Designing a minibinder for a xylose isomerase-like TIM barrel protein

How does a small protein grip a β-strand? The strand's backbone needs hydrogen-bond partners, while the side chains around it mix hydrocarbon, which favors burial, with charges, which need water or a countercharge. That is the problem at this site on a xylose isomerase-like TIM barrel domain-containing protein from Bacillota. All structures and binding effects here are computational predictions, with no experimental measurement behind them.

The target sequence is: MSVQREMACTIDSTKELLERLNEDGLPIPIRLCLGVDHGDLASRNPRDRDPYTWLRELAHLSPVVHIKQSTKDKSARWPFTEEYNEIGIISPLRVMEAIEASGAEEVVLLLEISHRERYPIEYQVIDDLKKSVEYWRKYIKE

The starting binder, with 63 residues, is: DEPNTTRIRFRLGNFDIEILVDPRGNFIIRIWIRGRRIPLLTIIRRDGWITVMYAFFRPPREQ

Predicted complex (target, then binder):
């Protein structure tokens, strides 16, 4: 749904737009595709800069949530390994709590990590994936 | 138009697999569990990056 990619940079504008789009009686309701990186850095409202507030308020309308480790100041696609978990702001416990608080019953968590190819990290891609999956499995029940 | 991209699709048990490769060696591999719309695993090599996506599916209910 390309509509959701650029339309809303704040929680309230996203809610309003989604309500308007679905009022037109579309055959399939429009849904979101939220990511857990930080929110809209340009917003003056602190709520809009907090990824957990976005999830709490909107995850029930987002069948897929992208998960990646990131910092407060920059969006990144870091794995959930020890070194990145120490400086990152994305906590699986807090993500799962926020999704539950939204009332969502079914959400696919889609891990998304990227590596530069040219460094000696090609062999790390698989290892980092395995570590990230093991890390999240501690908080995701079967 | 991408006339030089090779696409290979096949099924292996309960998995559907798609591989796209271009002449530069960029590739996308997608693996689905049958009946799911979102791939279980996606691997993309493009423009000096490798991106991996992995899906955690939750069962909707107990047995």
């Amino acid at each position: 749904m390309s509509v959701q990619r650029e339309m809303a940079c704040t929680i309230d504008s996203t809610k309003e737009l989604l309500e308007r789009l679905n009022e037109d009686g579309l055959p399939i309701p429009i849904r979101l595709c939220l990511g857990v990186d930080h929110g809209d850095l340009a917003s003056r409202n602190p709520r809009d800069r907090d990824p957990y507030t976005w999830l709490r308020e909107l995850a029930h309308l987002s069948p897929v949530v992208h998960i990646k480790q990131s910092t407060k100041d920059k969006s990144a696609r870091w794995p959930f390994t020890e070194e990145y978990n120490e400086i990152g702001i994305i906590s699986p416990l807090r993500v799962m709590e926020a999704i539950e608080a939204s009332g969502a019953e079914e959400v696919v968590l889609l891990l998304e990590i990227s590596h530069r190819e040219r460094y000696p990290i090609e062999y790390q891609v698989i290892d980092d994936l395995k570590k990230s999956v093991e890390y999240w499995r501690k908080y995701i029940k079967e | 138009d991408e006339p030089n991209t090779t696409r290979i699709r096949f099924r292996l048990g309960n998995f559907d697999i798609e591989i796209l490769v271009d002449p530069r060696g960029n590739f996308i591999i997608r693996i689905w569990i049958r009946g799911r719309r979102i791939p279980l695993l996606t691997i993309i090599r493009r423009d000096g990056w490798i991106t991996v996506m992995y899906a955690f599916f939750r069962p909707p209910r107990e047995q």

The binder lays its fifth strand alongside the target's strand around Leu109 to His115. Every substitution is in the binder, and each design is built from and compared with the reference, the best design so far.

1. True or false: the F56Y design is predicted to bind less tightly than the reference. True, it is expected to bind less tightly. Binder Phe56, on the fifth strand, nestles among target Ile67, Leu109, Val133, Trp136, Arg137 and Ile140. Tyrosine loses the Arg137 contact and hydrogen-bonds to the backbone of Val133. That bond probably fails to repay the cost of bringing a hydroxyl into a largely nonpolar pocket.

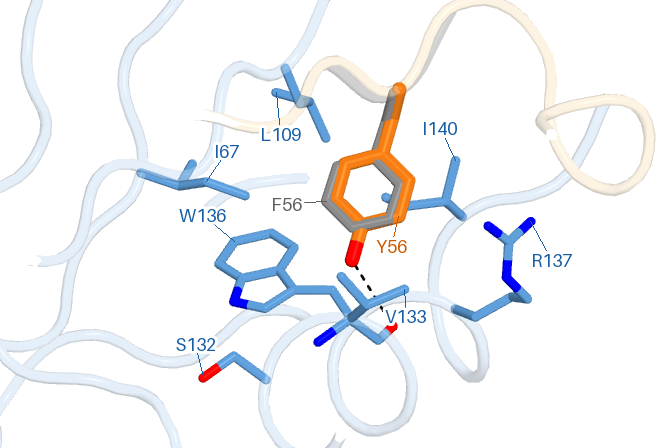
F56Y near target Ile67, Leu109, Val133 and Trp136, with the old side chain gray, the new one orange and target residues blue. Each close-up shows one of several predicted models, with close polar atoms joined by dashes; a bond that most other predictions lack is treated as absent in the text.

2. Is F57R likely to strengthen binding? No, it is predicted to be neutral. Binder Phe57 rests against target Val108, whereas arginine forms a salt bridge with target Glu106. A nonpolar contact seems to be traded for an electrostatic one of similar worth, and phenylalanine stays.

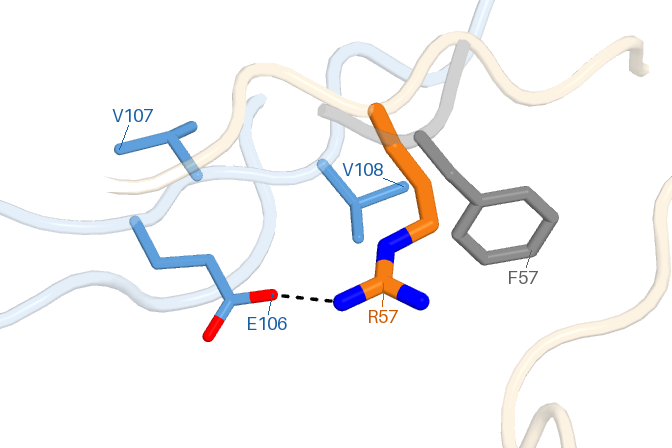
F57R beside target Glu106, Val107 and Val108.

3. Any binding penalty from T51N, M53N and Y54L together? Yes, a large predicted penalty. On the binder's fifth strand, Asn51 preserves threonine's hydrogen bond to target Ser114, and Asn53 still meets target Leu110 and Glu112, though with less nonpolar surface than methionine. Leu54 keeps hold of target Leu111 and reaches Leu129, but loses tyrosine's contact with Val133 and hydrogen bond to Arg137. These losses may matter, but we cannot apportion the blame.

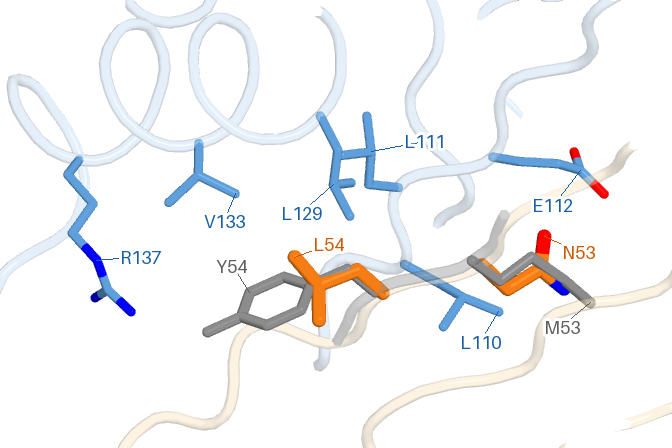
Y54L and M53N among target Leu110, Leu111, Glu112, Val133 and Arg137.

4. In the computational model, does V52T tighten or loosen the complex? It tightens the complex. Binder Val52 makes a backbone hydrogen bond with target Ile113 and touches Leu129. Threonine, similarly branched and well suited to strands, keeps the bond but loses the Leu129 contact. The contacts do not explain the gain. This design becomes the reference.

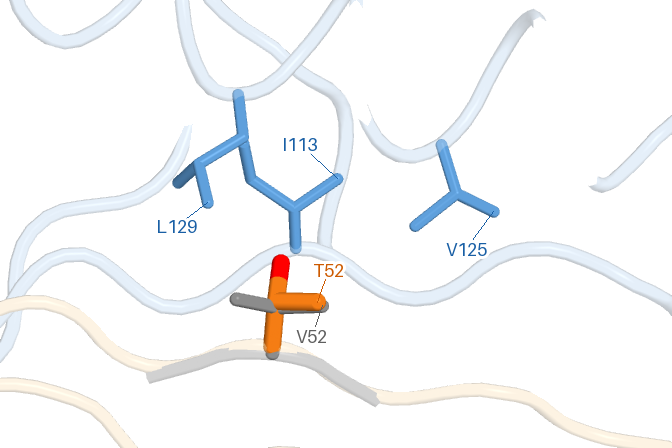
V52T near target Ile113, Val125 and Leu129.

5. Judge the design with L41F, T52E and F56A: does predicted binding drop? Yes, steeply, and the model finds no reliable arrangement of the complex. In the reference, binder Leu41 on the fourth strand grazes target Leu129, Thr52 pairs with target Ile113, and Phe56 fills its pocket. Added bulk, a charge near nonpolar residues or the missing ring could each hurt, but there are no trustworthy new contacts to consult.

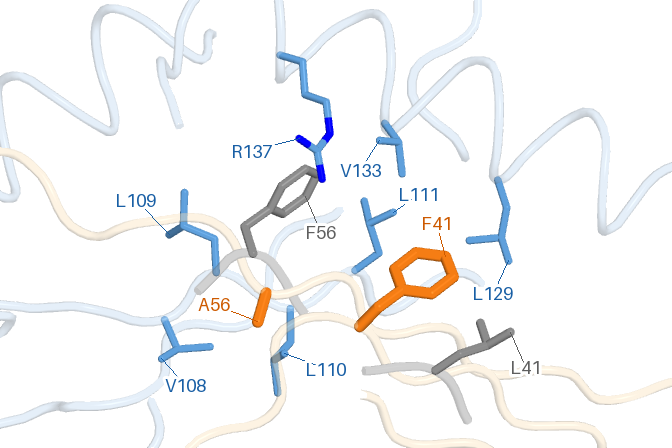
F56A and L41F with target Leu109, Leu111, Leu129 and Val133.

6. Where does the design with P3E, R58V and P60L stand relative to the reference? Ahead of it in predicted binding. Binder Arg58 only brushes target Glu106, and Pro60 has no lasting contact. Val58 now forms a backbone hydrogen bond with target Val107 and lies against Val107, Leu109 and Ile140. In the following loop, Leu60 meets target Glu100 and Ala104 through Val107, with a backbone hydrogen bond to Glu105. Binder position 3 makes no lasting contact either way. Longer strand pairing and added nonpolar burial plausibly explain the gain, though no substitution is isolated. All three enter the new reference.

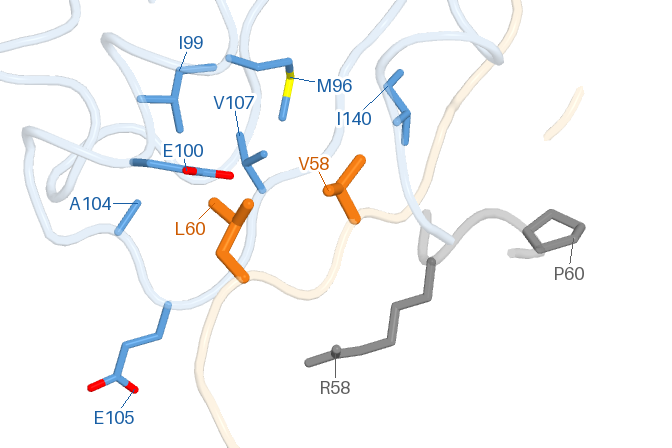
R58V and P60L near target Glu100, Ala104, Glu105, Val107 and Ile140.

7. True or false: combining L41M, R45Q and L60A weakens predicted binding. True, the modelled binding is weaker. Binder Met41 meets target Leu129 more fully than leucine does, and Gln45 replaces the salt bridge to target Glu117 with a hydrogen bond. Ala60 merely skims target Glu105 and Glu106, giving up leucine's broad contact and backbone bond. That loss is a plausible cause, although the substitutions arrive together.

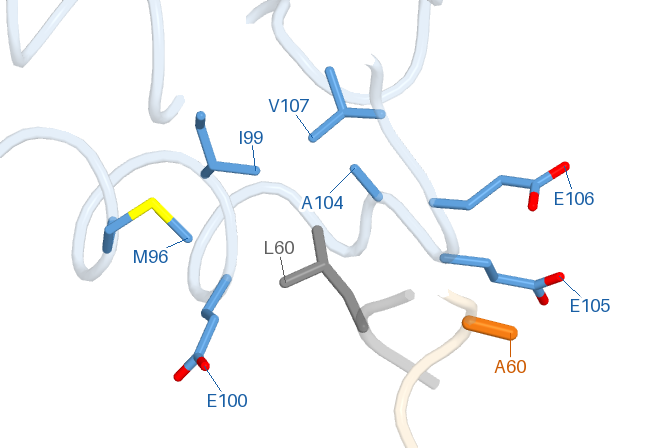
L60A near target Glu100, Ala104, Glu105, Glu106 and Val107.

8. Are A55L, L60I and R61M likely to strengthen binding? No, they are predicted to weaken it greatly. Binder Leu55 presses against target Val108, which alanine only grazes, but Ile60 retains just a glancing contact with target Glu106. Met61 loses arginine's salt bridge and backbone bond to target Glu105. The binder also shifts: its Ile50 leaves target Val125, and its Tyr54 loses side-chain contact with target Leu111 and Arg137. The disturbance extends along the strand and cannot be traced to one substitution.

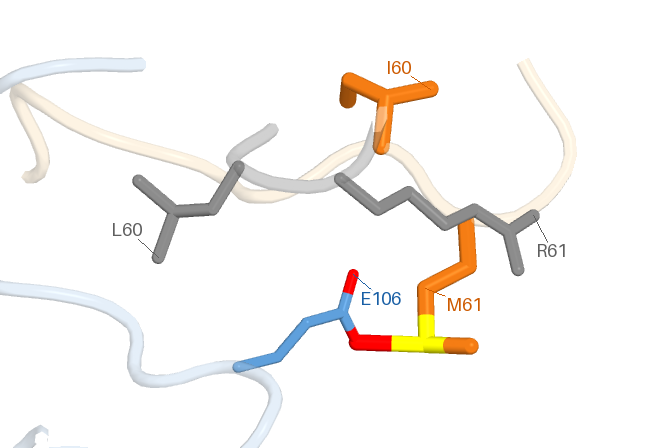
L60I and R61M near target Glu106, with the old binder superimposed on the new pose.

9. Any binding penalty from F56A alone? Yes, a large one in the prediction. Binder Ala56 keeps the backbone bond to target Leu109 and touches Leu111, but a methyl group cannot fill the space among Ile67, Val133, Trp136 and Ile140. Binder Tyr54 also loses its bond to target Arg137, and binder Val58 its side-chain contact with target Val107. The ring appears to anchor its neighbors too, and its removal could account for much of the loss in design 5.

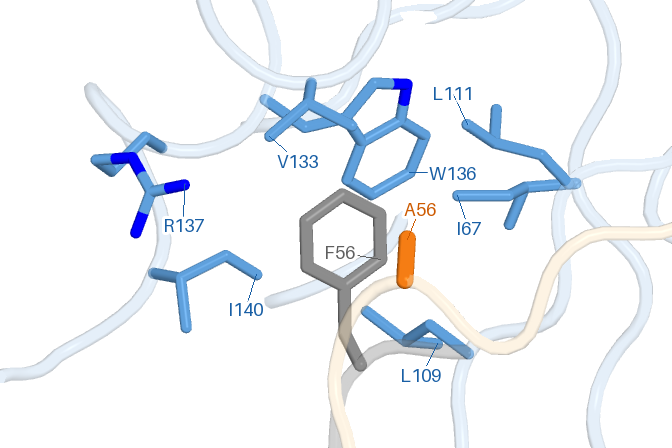
F56A among target Ile67, Leu109, Leu111, Val133, Trp136 and Ile140.

10. In the model, do T51R, F56R and L60F tighten or loosen the complex? They loosen it. Binder Arg51 gives up the hydrogen bond to target Ser114 and brings positive charge near target Arg77. Arg56 keeps its backbone bond, but its side chain meets only target Ile140. Binder Tyr54 gains target Leu129 while losing Arg137, and binder Val58 loosens its hold on target Val107. Phe60 reaches target Met96 and Ile99 but leaves Ala104 and Glu106. Repulsion and a poorly filled pocket may outweigh any benefit there.

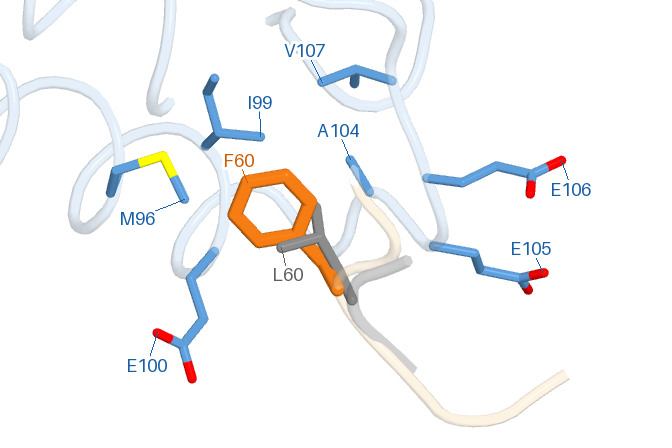
L60F near target Met96, Ile99, Glu100, Glu105 and Val107.

11. Judge the design with F56I, V58T and R61Q: does predicted binding drop? Yes, it drops. Binder Ile56 is hydrophobic, yet of the pocket's side chains it touches only target Ile140. Thr58 keeps its backbone bond but loses target Leu109, while Gln61 touches target Glu105 without arginine's salt bridge or backbone bond. Binder Tyr54 again trades target Arg137 for Leu129. The pocket seems to need the right shape as well as hydrophobicity, though all three substitutions may contribute.

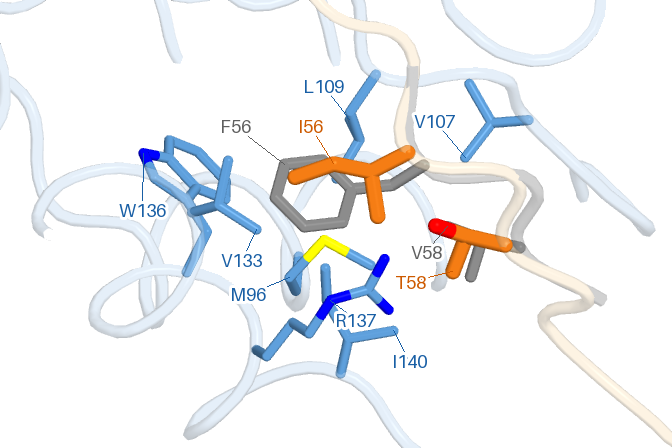
F56I and V58T near target Val107, Leu109, Val133, Trp136 and Ile140.

12. Where does D47E leave the binder relative to the reference? Level with it in predicted binding. Position 47 sits in the binder loop before the fifth strand, and neither acid makes a persistent target contact. The extra length appears to offer nothing, so aspartate stays.

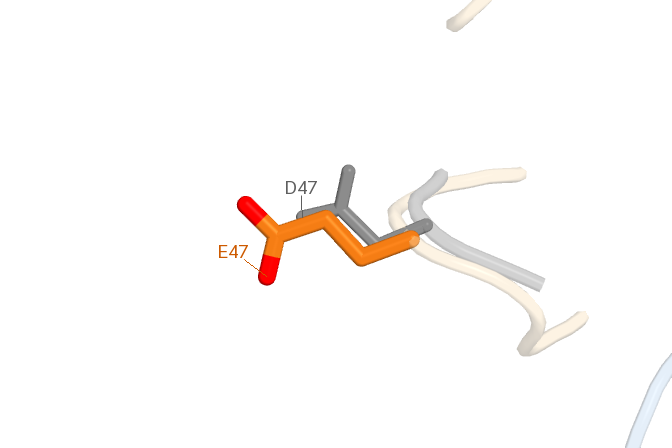
D47E, with no target residue close enough to be drawn.

13. True or false: R45Q alone makes predicted binding weaker. False; modelled binding is roughly equal. On the binder's fourth strand, Arg45 forms a salt bridge with target Glu117, whereas glutamine lies against that residue and hydrogen-bonds to it. A neutral partner apparently suffices, which points to L60A or L41M for the loss in design 7. Arginine stays.

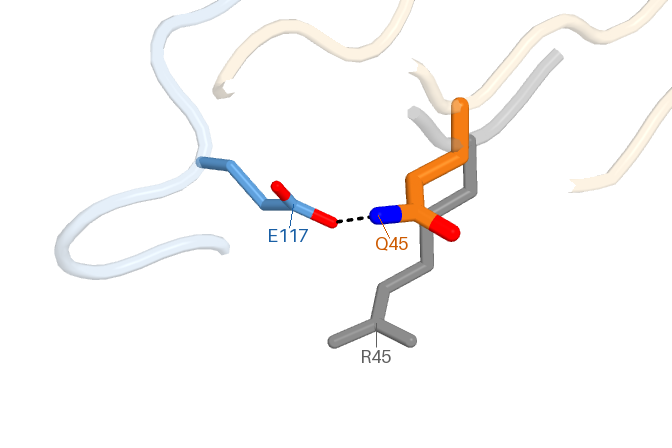
R45Q beside target Glu117.

14. Is I50V likely to strengthen binding? No, the prediction is neutral. Binder Val50, one carbon smaller, preserves isoleucine's backbone bond to target His115 and its contact with Val125, losing only Glu117. That contact seems to be worth little, and the reference is unchanged.

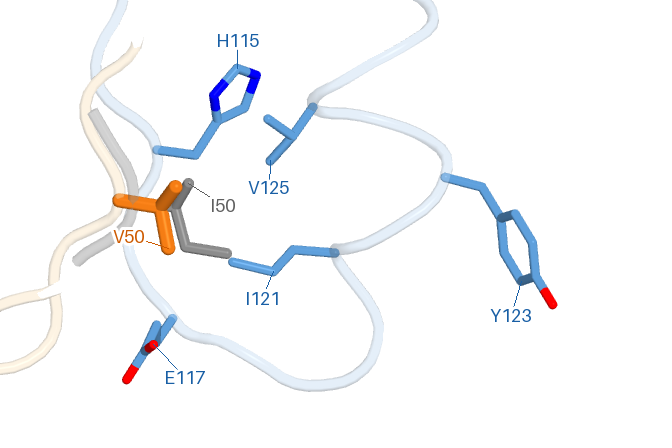
I50V near target His115, Glu117 and Val125.

15. Any binding penalty from D47H? None is predicted, and no bonus either. Histidine removes a negative charge from this binder loop but, like aspartate, finds no steady partner on the target. The position looks tolerant, and the reference stands.

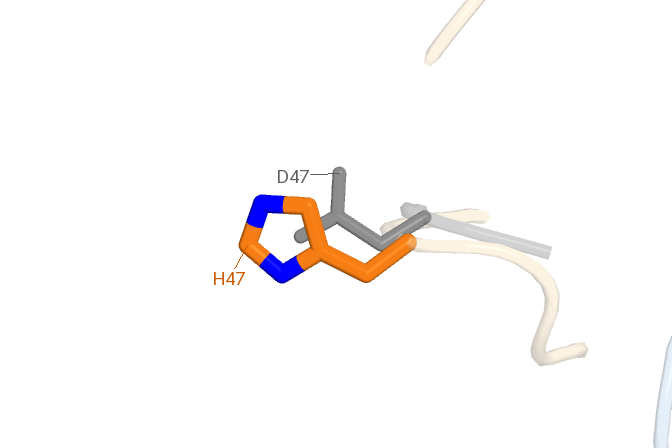
D47H, with no target residue near enough to appear.

16. In the model, does A55F tighten or loosen the complex? It loosens the complex. Binder Ala55 lightly touches target Val108, Leu109 and Leu110, while phenylalanine lies firmly against Val108 and Leu110. Binder Thr51 and Phe56 also gain contacts, with target Glu112 and Leu111 respectively, but binder Ile38 loses target Val108. The ring may crowd out Ile38, although the contacts alone do not settle why the design suffers.

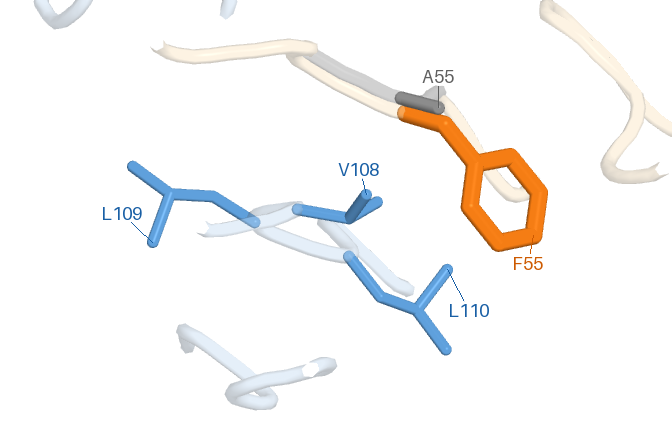
A55F beside target Val108, Leu109 and Leu110.

17. Judge the L60M design: does predicted binding drop? No, it holds steady. Binder Met60 preserves leucine's contacts and backbone bond to target Glu105, and extends to target Met96 and Ile99. A flexible nonpolar chain seems to fit equally well, with no clear reward for reaching farther. Leucine stays.

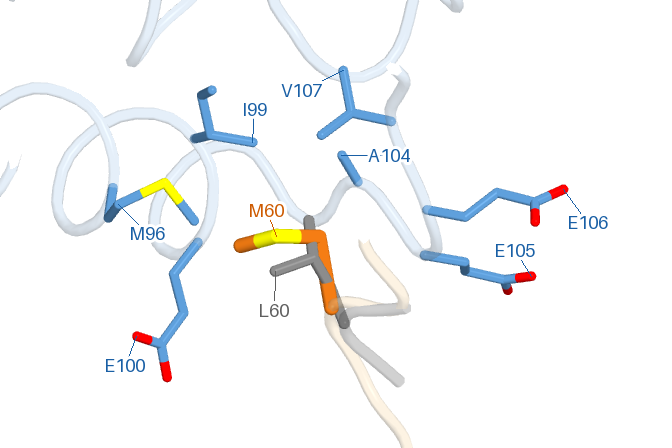
L60M near target Met96, Ile99, Glu100, Glu105 and Val107.

18. Where does the design with G48Q, T52I and F57A stand relative to the reference? Far behind it in predicted binding. Binder Gln48 keeps the loop's backbone bond to target Glu117 and adds a hydrogen bond to Arg116. Ile52 gains target Val125 and Leu129, and binder Thr51 gains target Glu112, but binder Ile50 loses Val125. Ala57 gives up target Val108 and only brushes Val107. Losing glycine's backbone freedom, crowding Ile50 or removing the ring could each outweigh the new contacts.

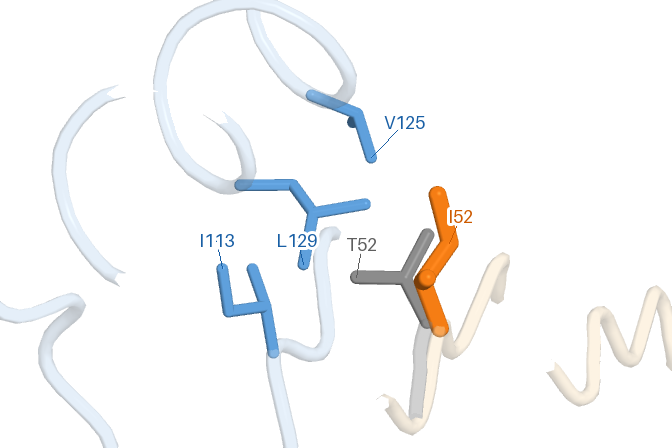
T52I near target Ile113, Val125 and Leu129.

The best design overall is design 6, which carries P3E, V52T, R58V and P60L and is predicted to bind far better than the start, with a confidently modelled interface.

Its sequence is: DEENTTRIRFRLGNFDIEILVDPRGNFIIRIWIRGRRIPLLTIIRRDGWITTMYAFFVPLREQ

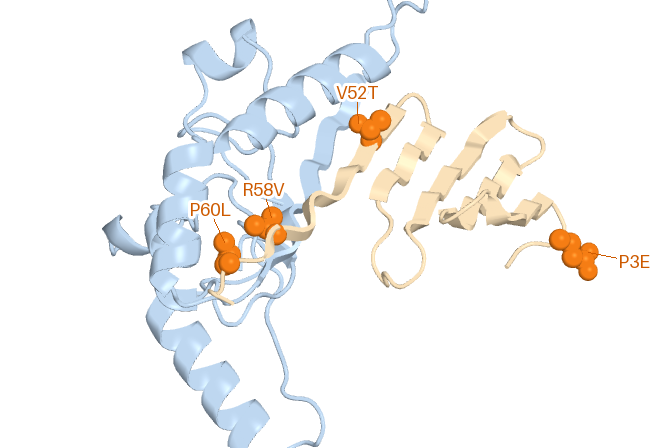
The final complex, with the target pale blue, the binder pale orange and side chains that differ from the start as orange spheres.

What, then, does this target want? The predictions favor a binder strand with backbone pairing along the target from Glu105 to Glu117, anchored by Phe56 in the pocket of target Ile67, Leu109, Val133, Trp136 and Ile140. They favor threonine over valine at binder position 52, and a nonpolar extension from Val58 and leucine or methionine at 60. With less direct evidence, they support keeping binder Thr51 for target Ser114, Met53 for Leu110, Tyr54 for Arg137 and Arg61 for Glu105. Binder positions 45, 47, 50 and 57 tolerate the substitutions tried there singly.

The predictions argue against shrinking Phe56, adding a hydroxyl to it, or placing a bulky ring at binder position 55. More tentatively, they disfavor positive charge near target Arg77 and alanine or isoleucine at binder position 60. Added contacts alone do not ensure better predicted binding, especially when they displace existing ones.